The target was a PaaI family thioesterase from Sphingomonadales.

Target sequence: MSSEAPVQPQTAQPQTGQPKTGLDEIRLMIERGIKPPMMDLLDIDLNAAEEGRVVFTATPSRRVYNPLGIAHGGFAATMLDSACGLAAKSATRDLSDCVTLELKISYHAPLDESVGEVRAIGTVVSMGRRVAHTRAEILDAHDRLYASATSTLLLAARAPRSNPRSNQG

Starting minibinder: MEELTDEDLKLLAGSFDQHLSSPKVEEVLARMRAGEIDGDHPAAVEAFDEIEAEHQAIVADLYRRH

Predicted starting complex, target first:
């Protein structure tokens, strides 16, 4: 029997209810297009996630330039911070919060519109019991390195929470 | 899309806005980089527990405001 496996789509995953891991939460954010205001303002997108690795994308534009016509270092820093933090989150086996304790950035080359779309790739270096060590890199389509970071995050237990009621007066 | 559900806020609160440290944490991380201690050392546990408690208090206060 069974001579052929069905071809499965690679774009969407079925929802199975409440998220159980940090990766489940990240996948919900991608599926629902949820962005914090800073990411929305800077037009940075969370593109992909797997255990211990995430990818953000952005195209530098004049909205984030310094007076010299290159992206402000804070633009790269925002991508690197988020890539490191979500990389740690994507590797949690529960719904622990990840709290950034430190972020160190190195700038290797300037970013401007001529670079095109870049990827900020965050990866876990190690997952300890209490802390995660992560790194991130910003690369263009040719895998040239523009900036990099290391970050240490605390794996913080979530306290029991009530549901937020943001529209109750 | 400017309106976030309670579930959306929970996802974001767990993912993007949590940056805390302290002089104790800075010292612990320096000693860990030097290979002098690991995360189970009493000084590290104390420093991390303090940050965890502060984080939990901030999150609890956010939700209590409604």
């Amino acid at each position: 029997m069974s001579s052929e496996a069905p071809v499965q789509p690679q774009t969407a995953q079925p929802q199975t209810g409440q998220p159980k891991t940090g990766l489940d939460e990240i996948r919900l954010m991608i599926e629902r297009g949820i962005k914090p205001p800073m990411m929305d303002l800077l037009d940075i997108d969370l593109n992909a996630a797997e255990e211990g690795r995430v990818v953000f994308t952005a195209t530098p534009s004049r909205r984030v330039y310094n007076p010299l016509g290159i992206a402000h270092g804070g633009f790269a820093a925002t991508m690197l911070d988020s890539a490191c933090g979500l990389a740690a989150k994507s590797a949690t086996r529960d719904l622990s919060d990840c709290v950034t304790l430190e972020l160190k950035i190195s700038y290797h080359a300037p970013l401007d519109e001529s670079v095109g779309e870049v990827r900020a790739i965050g990866t876990v270096v190690s997952m300890g019991r209490r802390v995660a060590h992560t790194r991130a890199e910003i690369l263009d389509a040719h895998d040239r390195l523009y900036a990099s970071a290391t970050s240490t995050l605390l794996l913080a237990a979530r306290a029991p929470r009530s549901n937020p009621r943001s529209n109750q007066g | 899309m400017e309106e976030l559900t309670d579930e959306d806020l929970k996802l974001l609160a767990g993912s993007f806005d949590q940056h805390l440290s302290s002089p104790k944490v800075e010292e612990v991380l320096a000693r860990m980089r030097a290979g002098e201690i690991d995360g189970d050392h009493p000084a590290a546990v104390e420093a991390f527990d303090e940050i965890e408690a502060e984080h939990q208090a901030i999150v609890a206060d956010l939700y209590r405001r409604h």

All structures, and every gain, loss or neutral effect, were computed rather than measured.

The first trial gave the binder valine in place of Ser15, glutamate in place of Gly39 and asparagine in place of Gln56. Ser15 had rested against target Met29 and Lys89, Gly39 had no lasting partner, and Gln56 had touched target Ala157 and Ala159. The combination was predicted to be beneficial and became the current lead. In a shifted pose, Val15 met target Asp97, Asn56 kept the old contacts, and Glu39 hydrogen-bonded to the backbone of target Arg129, Arg130 and Val131. This new anchor plausibly helped, although no replacement was isolated.

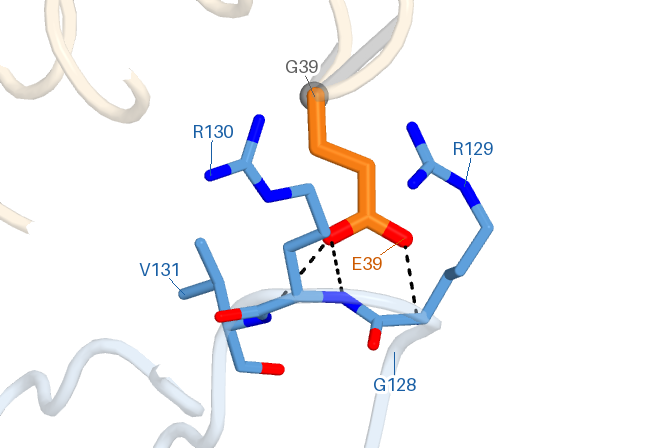
Glutamate (orange) in place of binder Gly39 (gray), with target Gly128 to Val131 in blue. Only one of the repeated predictions is pictured each time, with dashes for its possible hydrogen bonds; the description keeps to bonds found in a majority of the models.

Next came arginine in place of Glu2, whose backbone had hydrogen-bonded to target Gln18. Predicted affinity hardly moved, and the current lead stood. Arg2 only grazed target Gly17, suggesting that the lost bond had contributed little.

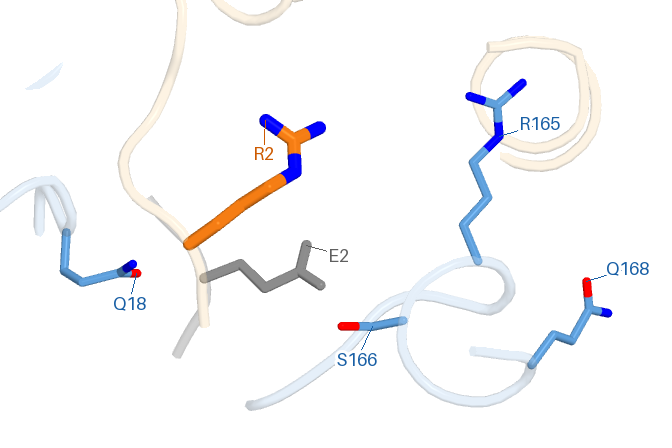
Arginine in place of binder Glu2, with target Gln18, Arg165, Ser166 and Gln168.

The third trial put valine in place of Glu3 and serine in place of Leu12. Glu3 had brushed target Gly17 and Gln18, and Leu12 had brushed target Glu25 and Arg158. The pair was predicted to be neutral and was dropped. Val3 lay against target Pro14 and Ser12 hydrogen-bonded to target Glu25, apparently an exchange of marginal contacts.

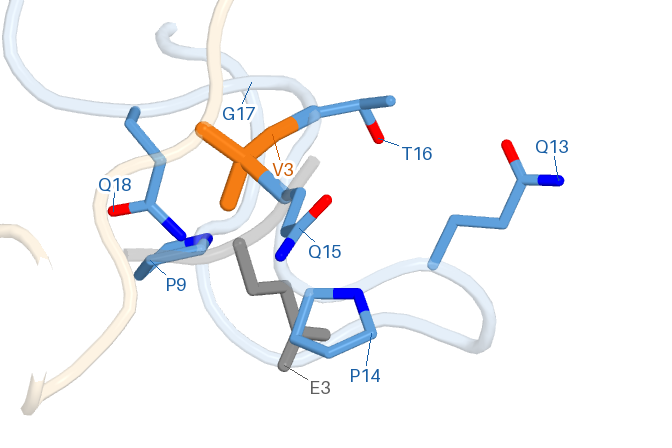
Valine in place of binder Glu3, with target Pro14, Gly17 and Gln18.

Aspartate in place of Glu7 was then paired with glutamate in place of Tyr63. Glu7 had no stable contact, while the C-terminal Tyr63 had leaned on target Arg161. Superior by the score, this variant became the current lead. Glu63 formed a salt bridge with that arginine, and Asp7 merely skimmed target Arg32. The pose shifted again, bringing binder Leu4 and Asp8 onto target Ile34. Either the charge pairing or the repositioning could have accounted for the gain.

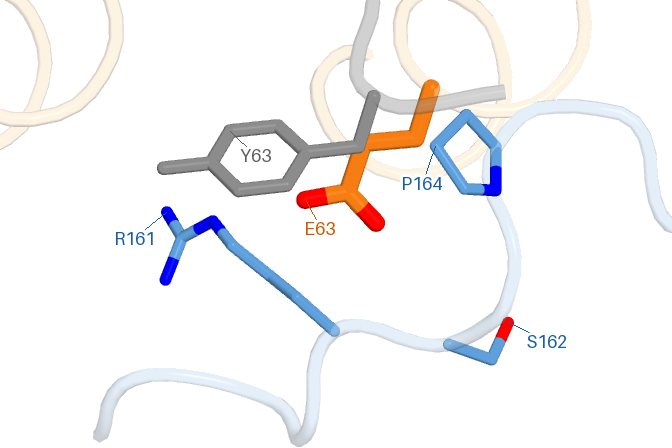
Glutamate in place of binder Tyr63, with target Arg161, Ser162 and Pro164.

The fifth trial introduced tryptophan in place of Gly14 and leucine in place of Phe48. The glycine backbone had hydrogen-bonded to target Lys89, and Phe48, in the third helix, had covered target Leu101, Val131 and Leu154. Predicted affinity decreased, so neither was kept. As the pose moved, Trp14 lost the hydrogen bond and scarcely reached target Pro37, while Leu48 traded target Leu101 for Arg130. The missing bond and thinner hydrophobic cover were both possible causes.

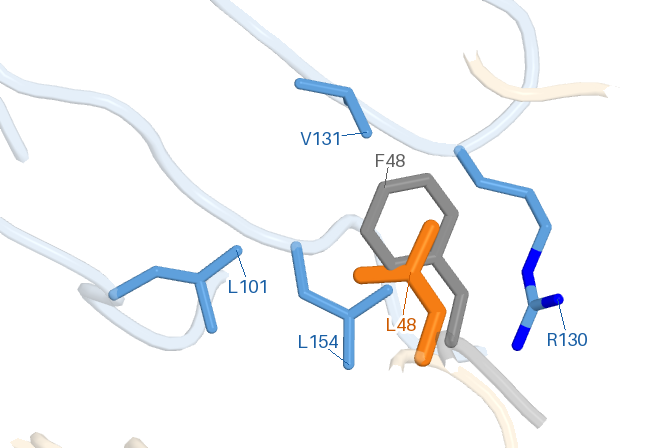
Leucine in place of binder Phe48, with target Leu101, Arg130, Val131 and Leu154.

Arginine in place of Gly14, the partner of target Lys89, was tried alone. It was predicted to be neutral and was set aside. Arg14 preserved the backbone bond and added a salt bridge to target Asp97, but repulsion from nearby target Arg158 may have cancelled the benefit.

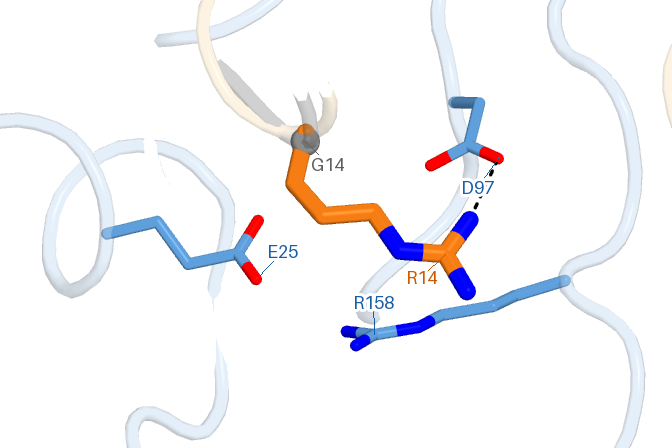
Arginine in place of binder Gly14, with target Glu25, Asp97 and Arg158.

The seventh trial put glutamine in place of Leu12, a first-helix residue that by now nestled against target Met29, Ile34, Lys35 and Pro36. The replacement was expected to reduce affinity and was discarded. Gln12 hydrogen-bonded to the backbone of target Lys35 but left Met29, probably a poor bargain on a largely nonpolar patch.

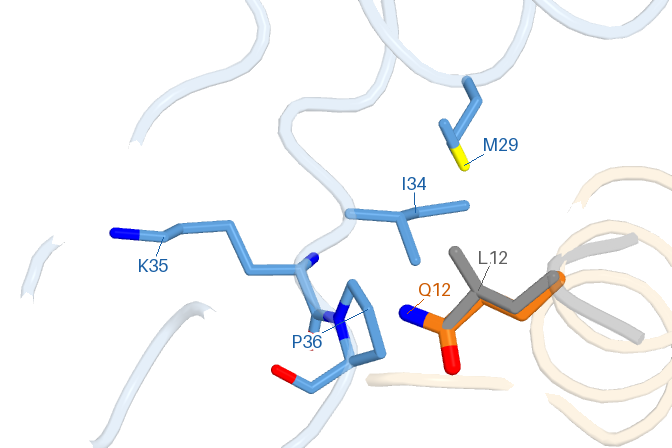
Glutamine in place of binder Leu12, with target Met29, Ile34, Lys35 and Pro36.

Isoleucine in place of Asp17 came together with phenylalanine in place of Glu52. Asp17, in the loop after the first helix, had hydrogen-bonded to target Thr100 and touched Gly85, Cys98 and Leu153, close to the target's like-charged Asp81. Glu52 had formed a salt bridge with target Arg130 and bonded to the Ala157 backbone. The variant was inferior to the current lead by the score. Those polar bonds vanished, and binder Phe16 lost target Met29, Pro36 and Leu86, so a disturbed loop may have contributed.

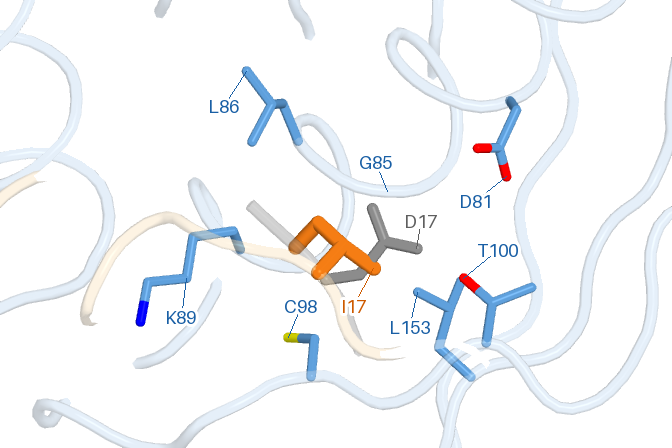
Isoleucine in place of binder Asp17, with target Asp81, Gly85, Leu86, Cys98 and Thr100.

The ninth trial tested phenylalanine in place of Leu12, on the patch formed by target Met29 and Ile34 to Pro36. Predicted affinity decreased sharply, and leucine stayed. The ring reached target Pro37 but gave up Met29 and Lys35. In this pose, the site seemed to need leucine's shape as well as its hydrophobicity.

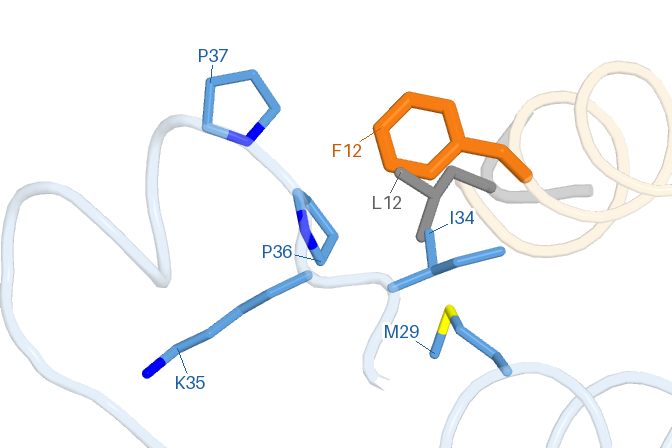
Phenylalanine in place of binder Leu12, with target Met29 and Ile34 to Pro37.

Threonine in place of Val59 altered a third-helix position with no persistent target contact. The effect was predicted to be neutral, leaving the current lead unchanged. Thr59 found no partner either, which presumably explained the tolerance.

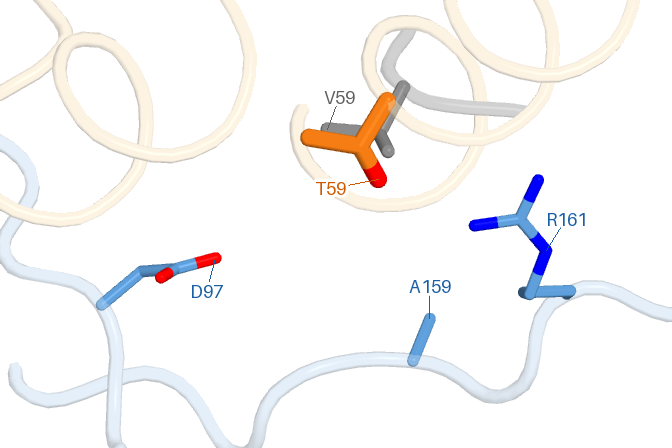
Threonine in place of binder Val59, with target Asp97, Ala159 and Arg161.

The eleventh trial put proline in place of Asp17, the loop residue bonded to target Thr100 and close to target Asp81. Predicted affinity increased, and this became the current lead. Pro17 gave up the hydrogen bond but still fitted against target Gly85, Cys98 and Leu153, while binder Phe16 gained target Phe56. Proline probably relieved charge repulsion while staying compact, and may also have stiffened the loop.

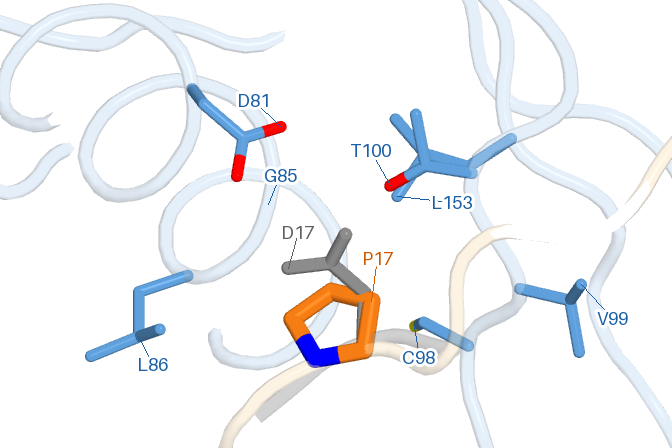
Proline in place of binder Asp17, with target Asp81, Gly85, Cys98 and Leu153.

Tyrosine in place of Leu11 was combined with glutamate in place of Asp40. Leu11 had contacted target Glu25, Leu28, Met29 and Arg32, and Asp40 had paired with target Arg129. The variant was comparable by the score and was not adopted. Glu40 kept the salt bridge, and Tyr11 retained most of the packing while bonding to the backbone of target Glu25, so both seemed adequate substitutes.

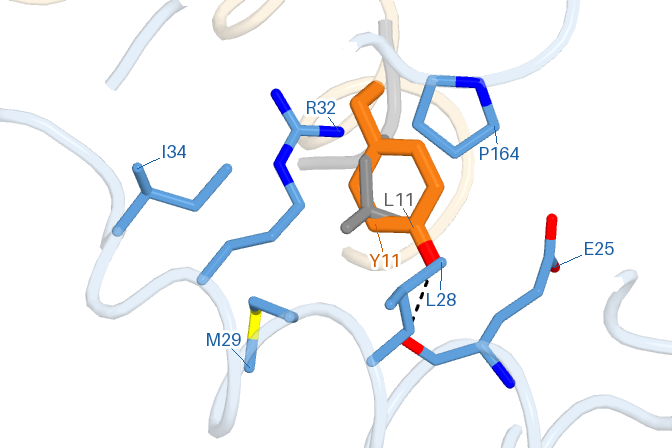
Tyrosine in place of binder Leu11, with target Glu25, Leu28, Met29 and Pro164.

Next, valine in place of Glu52 changed the residue that engaged target Arg130, Ala156 and Ala157. Predicted affinity held steady, and glutamate was retained. Val52 sat against target Leu154 and Ala156, where nonpolar contact perhaps offset the lost salt bridge and hydrogen bond.

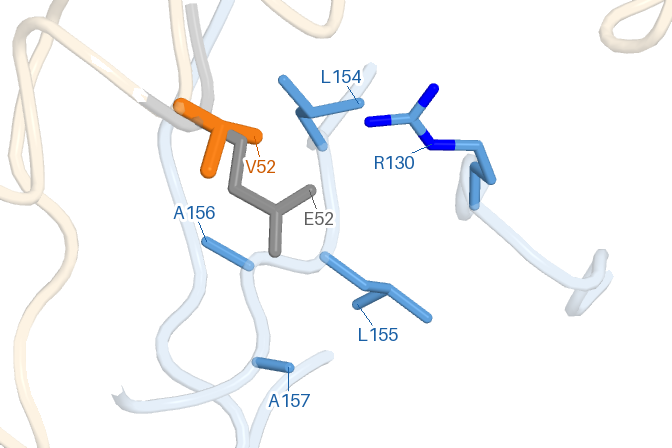
Valine in place of binder Glu52, with target Arg130, Leu154, Ala156 and Ala157.

The fourteenth trial brought tyrosine in place of Leu11, tyrosine in place of Leu20 and leucine in place of Glu63. Leu11 had lain along the target helix bearing Met29, Leu20 had shared a backbone hydrogen bond with target Thr100, and Glu63 had paired with target Arg161. The set was predicted to be deleterious and was rejected. Both tyrosines kept the earlier contacts, whereas Leu63 had no steady partner. Since Tyr11 had been tolerated before, the broken salt bridge was a likely cause, though Tyr20 could not be excluded.

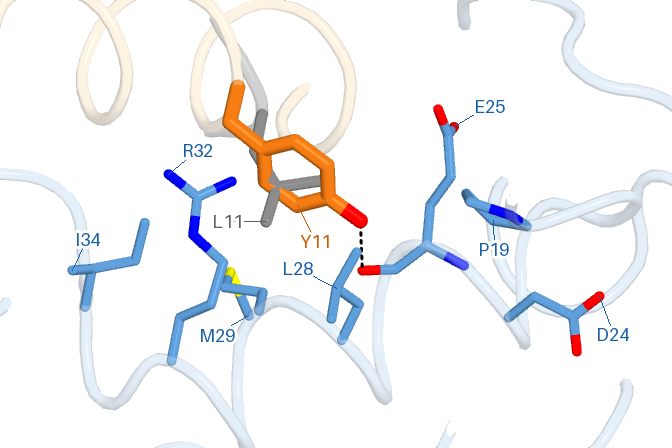
Tyrosine in place of binder Leu11, with target Glu25, Leu28, Met29 and Arg32.

Leucine in place of Pro17 revisited the contact with target Gly85, Cys98 and Leu153. It was expected to reduce affinity greatly, and proline remained. Leu17 touched the same residues, but the backbone bond between binder Gln18 and target Cys98 disappeared. Removing the charge at this position thus appeared insufficient without a shape that preserved the loop's alignment.

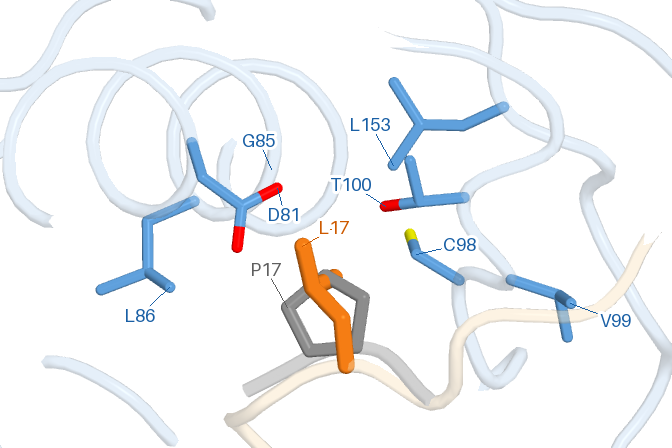
Leucine in place of binder Pro17, with target Gly85, Cys98 and Leu153.

Another trial combined alanine in place of Val15, isoleucine in place of His19 and arginine in place of Glu63. Val15 had settled among target Glu25, Ile26, Met29 and Leu86, His19 had hydrogen-bonded to target Asp81, and Glu63 had bridged to target Arg161. By the score, the result was far inferior to the current lead. Ala15 reached only target Met29, Ile19 lost the hydrogen bond, and Arg63 faced a like charge. Each could have contributed.

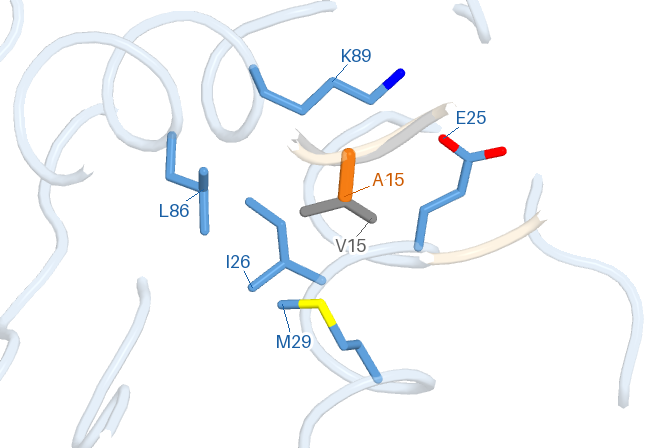
Alanine in place of binder Val15, with target Glu25, Ile26, Met29 and Leu86.

The seventeenth trial put glutamate in place of Asp8, aspartate in place of Val15 and leucine in place of Phe48. Asp8 had paired with target Arg32, Val15 had sat between target Glu25, Ile26, Met29 and Leu86, and Phe48 had covered the patch around target Leu101. Predicted affinity decreased steeply, and the set was discarded. Glu8 lost the salt bridge, Asp15 brought negative charge beside target Glu25, and Leu48 again missed target Leu101. A carboxylate in that mostly nonpolar site was probably costly, but its share was not isolated.

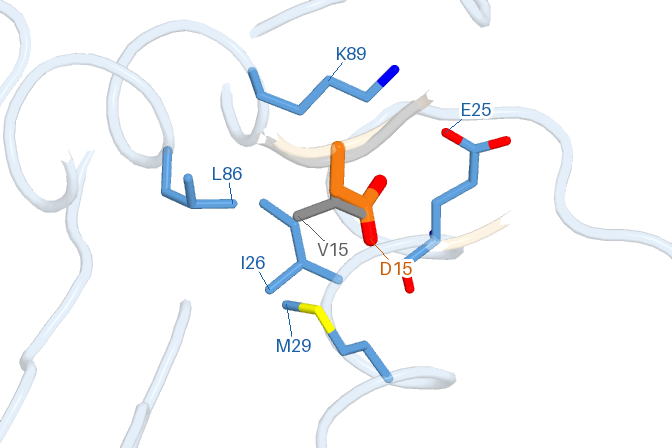
Aspartate in place of binder Val15, with target Glu25, Ile26, Met29 and Leu86.

The best design overall came from the eleventh trial. It carried Asp7, Val15, Pro17, Glu39, Asn56 and Glu63, was far superior to the start by the score, and had a confidently predicted interface.

Final sequence: MEELTDDDLKLLAGVFPQHLSSPKVEEVLARMRAGEIDEDHPAAVEAFDEIEAEHNAIVADLERRH

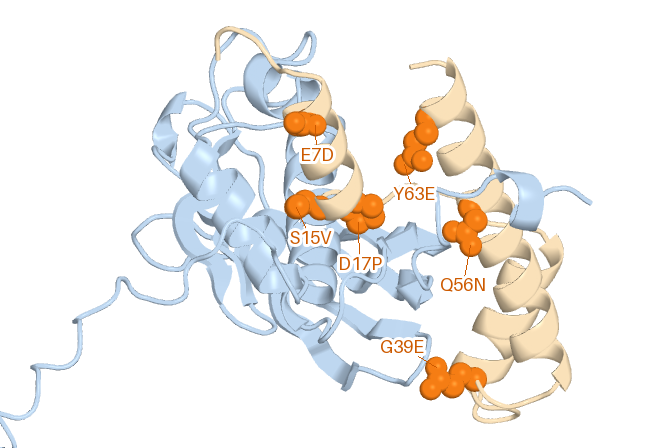
The final complex, with the target pale blue, the binder pale orange and side chains that differ from the start as orange spheres.

The predictions favored a binder whose first helix and following loop laid nonpolar side chains around target Met29: leucine or tyrosine at 11, leucine at 12, valine at 15 and phenylalanine at 16. In that loop they preferred proline at 17, with the backbones of Gln18 and Leu20 pairing along target Cys98 to Thr100 and His19 bonding to target Asp81. Binder Phe48 covered target Leu101, Val131 and Leu154. Around this core, binder carboxylates met the target's arginines, Asp8 with Arg32, Asp40 with Arg129 and Glu63 with Arg161, while binder Glu39 held the target backbone from Arg129 to Val131.

Single replacements supported the preferences at binder positions 12 and 17, whereas most others rested on combined trials or modelled contacts. Positions 2, 52 and 59 each tolerated a change. The predictions disfavored glutamine or phenylalanine at 12 and leucine at 17, and, less certainly, smaller side chains at 15 and 48, loss of the histidine at 19, and like charges facing target Glu25, Asp81 or Arg161.